# Nanobody substitutions against a phosphonate ABC transporter ATP-binding protein

The target is a phosphonate ABC transporter ATP-binding protein from Bacteroidota.

Target sequence: MTKKTVIDIEKVDIFQGNSLVLKEVDYKLQTGAFNYLIGETGSGKSSFLRSLYADVPILKGKAIVTDYDLINIKDKDIPFLRRSIGIVFQDFQLLFDRNLEENLLFVMKATGWKDKYKMADKVAELLHKTGLKNKGYKMPYQLSGGEQQRLGIARALVNDPLLILADEPTGNLDP

Starting nanobody (numbered sequentially): EVQLVESGGGLVQAGGSLRLSCVASGITLGNGLMAWYRQPPGNERDWVATILGGMIDYADSVKGRFTVSRDNAKNTLYLQMNSLEPEDTATYYCWDYRANIWGQGTLVTVSS

Co-folded model of the target and the binder:
């Protein structure tokens, strides 16, 4: 199996607003079906993670993520970059106003899925893969913490991403 | 203290446009879960749009006319409203999941 570089960052400056928080970052990550990158909240790691999916611009250096050149990326390409990346939030950030199925449908609708039958099939597949089979009708508050985490993972997997990022809250709230 | 402050509301003719802003203080918006809601006069608060990371979903009644964006450099969530109709008249609120807070709202009135 040929390894493929999914993150290739060279001499990149990372900002939070107008503040430089990481200078001349070098980072390389190779392919796997499921790659997990954890960032602690605070200025540097969270800003780094947001830069990887084009939420914070990268202005100089080399920044290739999932085959996209973030230095030269166009607005039209950003949705495709983001489909290749799944995000797991440490505080889960589940949509508590809707059930588990609808939490997964949110991602599908937001990333351009149209076929309701394929969406339903994908929901069933994801719930099964993450140990939540037959729980699609439940609300997130009916889940254990571990089950809520698995729903967050299922949500991150909707578009079969090349890269999974885990984003953590402020450092004073360790998992 | 964490606060959300909406602005940009006002009176506009049908077919017109407005851009609402929701400026956060005391918290960094980042890629966190946020939403826009609206409350028409005398009615319950209706969902308008939700953003999580770069993913955005809209209520059917506004899809194609409203656009959400987030500018983390300004710590601000935006709602661009185009092709406004009288039915869009409401007080618009932004909401942040992590802080579990609402802004005070900004009134949008669309005249025929």

All structures and binding changes here are computed, not measured in the lab.

## 1. L33S/Y97I

Variant L33S/Y97I is predicted to be affinity-enhancing and becomes the reference. In CDR1, serine gives up leucine's packing on target Q93 and L95, but keeps the backbone hydrogen bond to Q93 and adds another, as suits a polar partner. In CDR3, residue 97 shifts from target Q93 and F96 to the hydrophobic L95.

Binder T50 also gains packing on target L95 and a hydrogen bond to target R98, while binder Y37 bonds to target D97. The credit cannot be divided between the two substitutions.

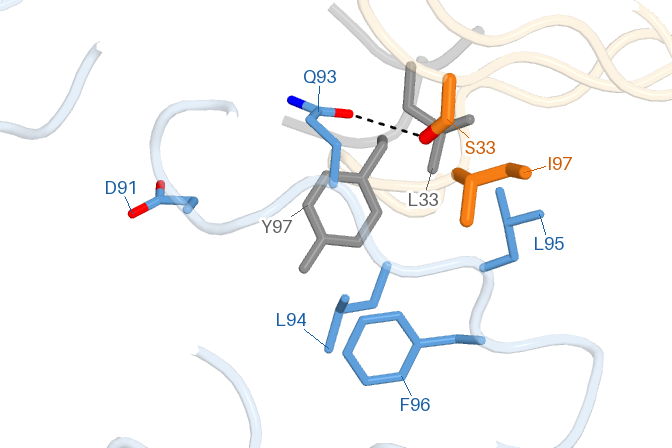
L33S/Y97I near target Q93, L95 and F96, with old side chains gray, new ones orange and target residues blue. Dashes in these pictures mark polar contacts in a single prediction; the text goes by what most predictions agree on, which may be fewer bonds.

## 2. N31I/I51P

Predicted status of N31I/I51P: affinity greatly diminished versus the reference. Binder N31 rests on target F89 and I51 only grazes F106, but the variant has no reliable placement. Proline removes a backbone NH and may distort the start of CDR2, though isoleucine could also be responsible.

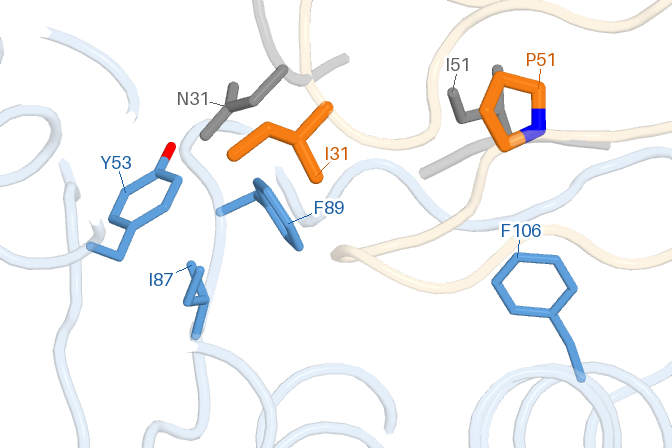
N31I/I51P overlaid on the reference pose, near target Y53, F89 and F106.

## 3. S33L/R98Q

According to the prediction, S33L/R98Q makes the binder far worse at holding the target, with no dependable binding mode. Leucine lacks the hydroxyl that binder S33 offers target Q93, and neutral glutamine cannot reproduce binder R98's salt bridge to target D91. The starting design docks with L33, so losing the arginine plausibly contributes.

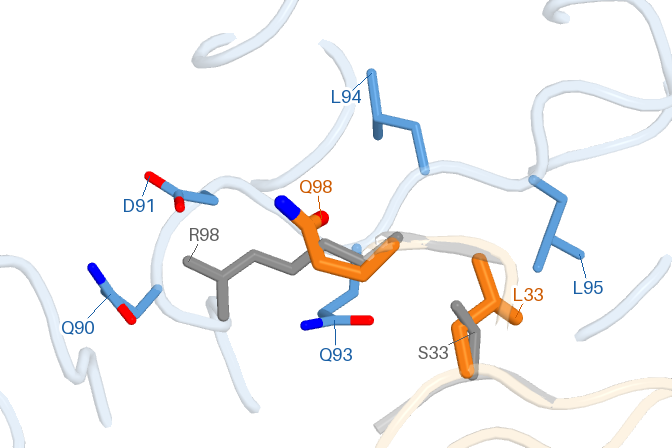
S33L/R98Q overlaid on the reference pose, near target D91, Q93 and L95.

## 4. S33N

In the S33N variant, predicted recognition of the target is much poorer. Serine's hydrogen bonds to target Q93 give way to an uncertain pose, so polarity alone is not enough. Bulk is an incomplete explanation, since the similarly sized leucine can dock here. The amide may simply have the wrong geometry.

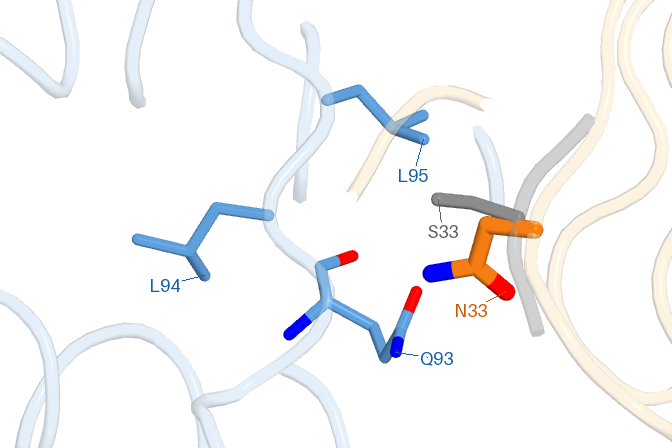
S33N overlaid on the reference pose, near target Q93, L94 and L95.

## 5. N31D/S33L

Within the binder, the N31D/S33L change decreases its predicted affinity. Where N31 lies against target F89, aspartate brings a negative charge near target D55, a likely repulsion. Leucine again packs on target Q93 and L95 at the cost of serine's extra hydrogen bond, and binder R98 loses its packing on Q93. Either substitution could account for the drop.

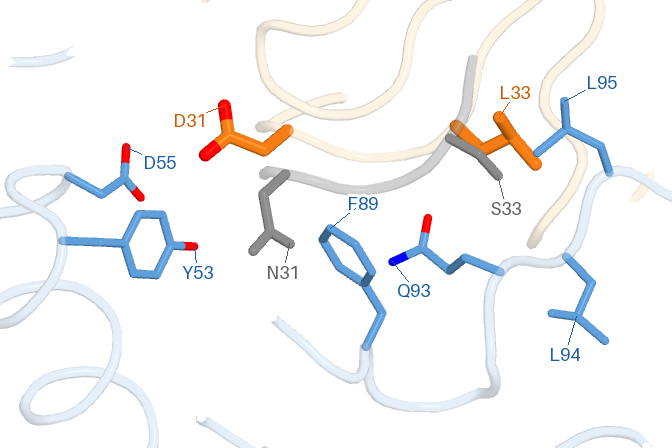
N31D/S33L near target D55, F89, Q93 and L95.

## 6. G53A

G53A comes out as affinity-enhancing in the model and joins the reference. This CDR2 glycine hardly reaches target F89, whereas alanine packs against target Y53. The methyl group probably fills a small gap beside the ring, and may also steady the loop.

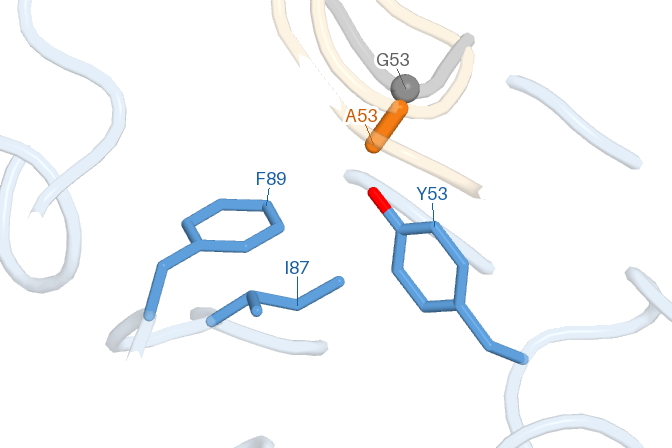
G53A near target Y53, I87 and F89.

## 7. L52I

For L52I, computed affinity falls below that of the reference. Isoleucine keeps leucine's contacts with target F89, F106 and R155 and adds L95. Binder S33 gains a hydrogen bond to the target Q93 backbone, while binder I97 loses its packing on L95. These contacts do not clearly explain the decline, but branching closer to the backbone may fit this pocket less well.

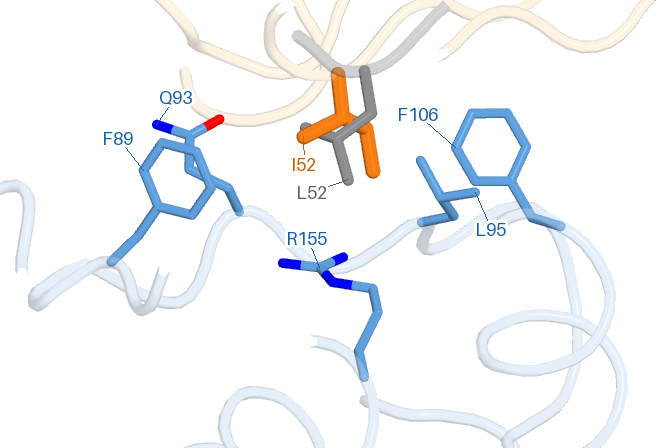
L52I near target F89, L95, F106 and R155.

## 8. S33R/L52N

The prediction has S33R/L52N holding the target far less well, and no convincing complex emerges. A long, charged arginine replaces the compact serine bonded to target Q93, and a polar amide replaces the leucine among target F89, F106 and R155. Crowding and lost hydrophobic packing are both plausible causes.

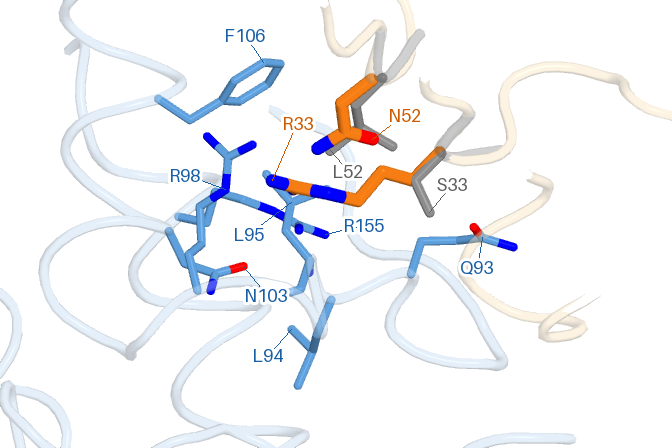
S33R/L52N overlaid on the reference pose, near target Q93, L95, F106 and R155.

## 9. T50W/W95R

With T50W/W95R, modelled recognition is much poorer, leaving the pose unresolved. Binder T50 sits against target L95 and F106 and bonds to target R98, a site where tryptophan may be too large. Binder W95 packs on target D97, and any attraction arginine offers that aspartate does not rescue the pair.

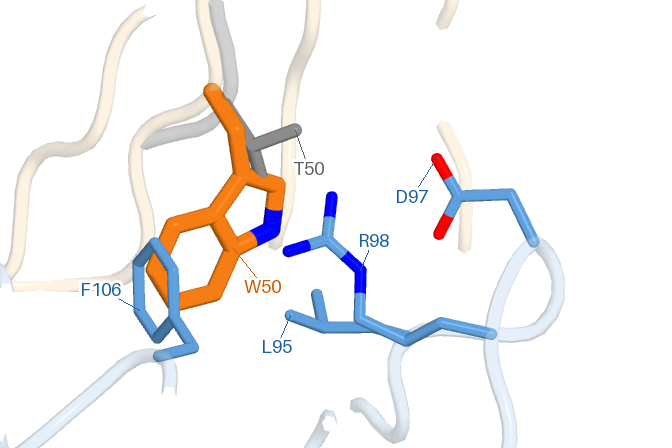
T50W overlaid on the reference pose, near target L95, R98 and F106.

## 10. T50E/D57A

The T50E/D57A change sharply decreases predicted affinity, and the binder's placement becomes unreliable. Glutamate could in principle pair with target R98, but it would put a charge beside L95 and F106, where threonine packs. Alanine also removes most of binder D57's side chain, which lies against target F106 and K109.

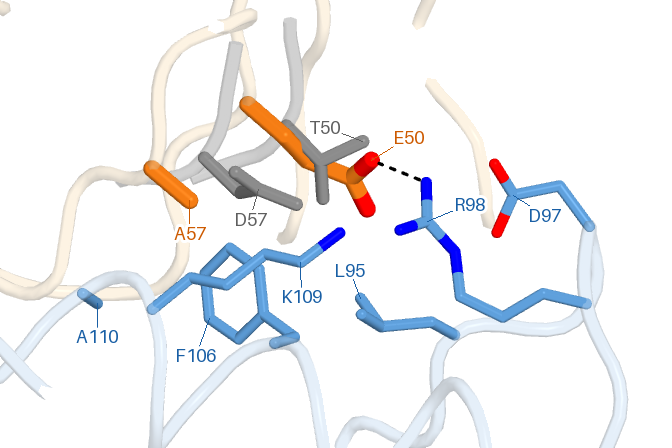
T50E/D57A near target L95, R98, F106 and K109.

## 11. G32Q/A53R

Variant G32Q/A53R is predicted to be strongly affinity-lowering, with no trustworthy docking. Binder G32 only brushes target Q93, and A53 tucks against target Y53. Both replacements are much larger, and arginine may overfill the space that suits a methyl group.

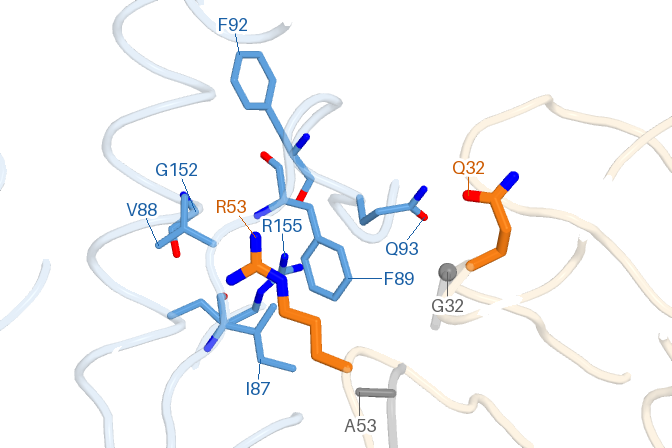
G32Q/A53R overlaid on the reference pose, near target F89, Q93 and R155.

## 12. N31L/I97Y

Predicted status of N31L/I97Y: affinity improved, and both substitutions enter the reference. Asparagine packs only on target F89, while leucine also reaches R50, Y53 and D55, probably covering this partly aromatic patch better.

The restored tyrosine keeps isoleucine's contact with target L95, trades F96 for D97, and hydrogen-bonds to target D97 and R98. Its partners differ from those in the starting design, a reminder that a residue's role depends on its neighbours. Neither substitution is tested alone.

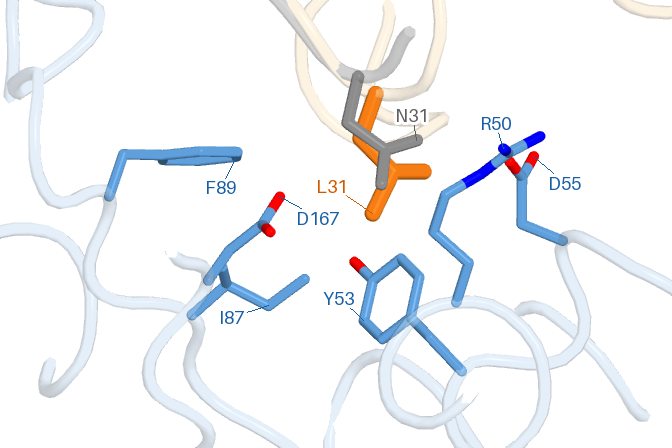
N31L near target R50, Y53, D55 and F89.

## 13. G32N/I51V

According to the prediction, G32N/I51V leaves the binder about equally good at holding the target, so the reference stays. Asparagine adds packing and a hydrogen bond to target Q93, and valine skims target F106 just as isoleucine does. The new bond may merely repay the cost of displacing water.

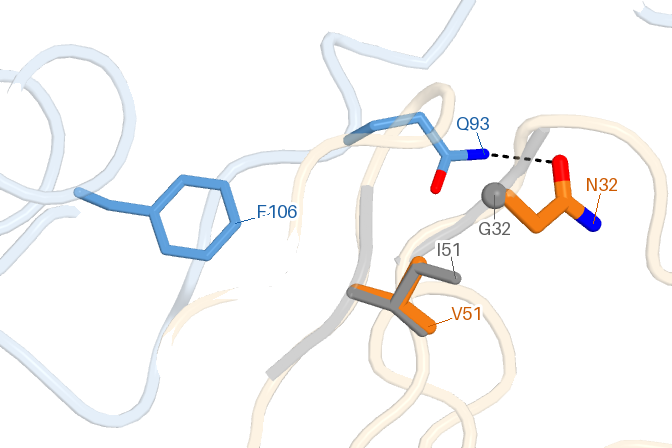
G32N/I51V near target Q93 and F106.

## 14. G32A/T50S

In the G32A/T50S variant, predicted recognition is far poorer, without a credible pose. Alanine adds a methyl where glycine barely meets target Q93. Serine keeps a hydroxyl for target R98 but lacks threonine's methyl for packing on L95 and F106. Since position 32 tolerates asparagine, T50S is the likelier cause, though it is not isolated.

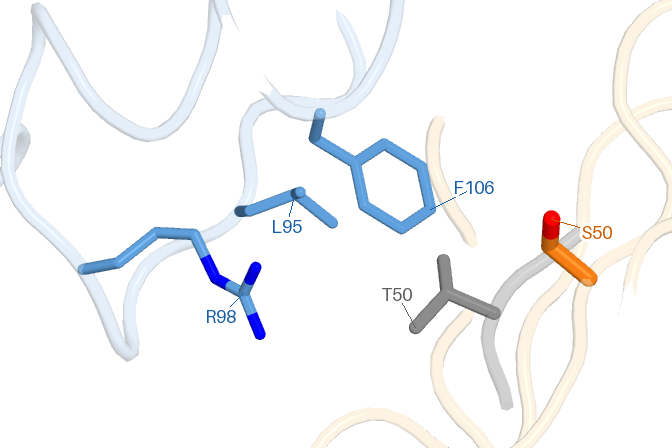
T50S near target L95, R98 and F106.

## 15. L31Y/T50N

The L31Y/T50N change greatly decreases computed affinity. Tyrosine retains target R50, Y53 and F89, exchanging D55 for I87. Asparagine still bonds to target R98 and packs on F106, but loses L95, and binder Y97 loses its bond to target R98. Disruption around L95 and R98 may matter, as may tyrosine's bulk.

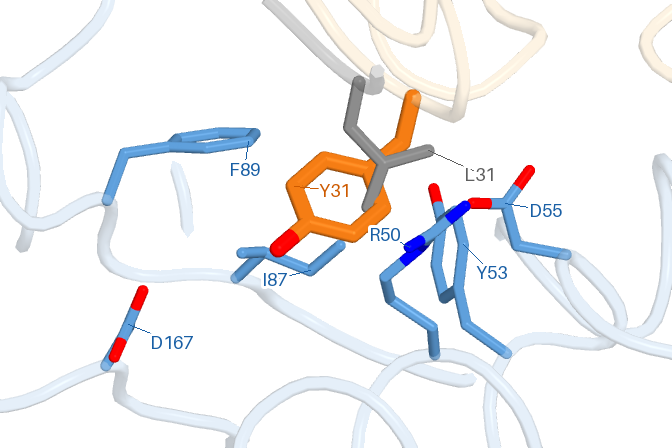
L31Y near target R50, Y53, I87 and F89.

## What this target wants

The best design is candidate 12, which differs from the start by N31L/L33S/G53A. It has a confidently modelled interface and is predicted to bind far better.

Final sequence: EVQLVESGGGLVQAGGSLRLSCVASGITLGLGSMAWYRQPPGNERDWVATILAGMIDYADSVKGRFTVSRDNAKNTLYLQMNSLEPEDTATYYCWDYRANIWGQGTLVTVSS

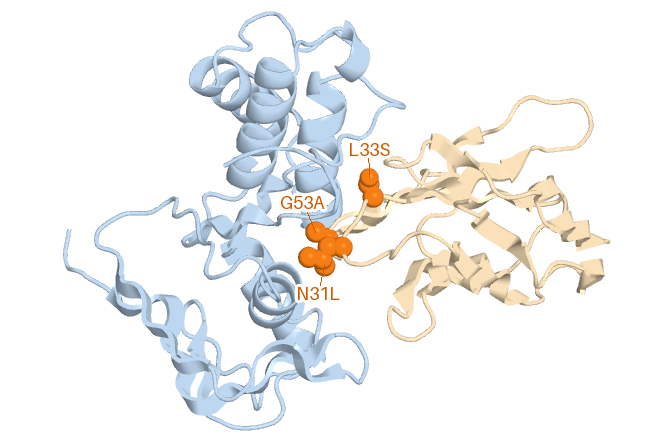
The whole final complex, with the target pale blue, the binder pale orange and side chains that differ from the start as orange spheres.

The predictions favor compact hydrophobic side chains against the target's aromatic residues: binder L31 on target Y53 and F89, A53 on Y53, and L52 between F89 and F106. Binder M55, never varied, covers target F106, V107, A110 and T111, with binder D57 alongside on F106 and K109.

Around the target's Q93 to R98 loop, they favor well-placed hydroxyls: binder S33 for Q93, Y37 for D97, and T50 and Y97, which both pack on L95 and bond to R98. Binder W95 and R98 add packing on this loop and are best retained.

Avoid asparagine at binder position 33 and isoleucine at 52, each predicted to weaken binding alone. Evidence from paired substitutions also argues against replacing binder T50, or introducing negative charge at 31, proline at 51 or arginine at 33 or 53.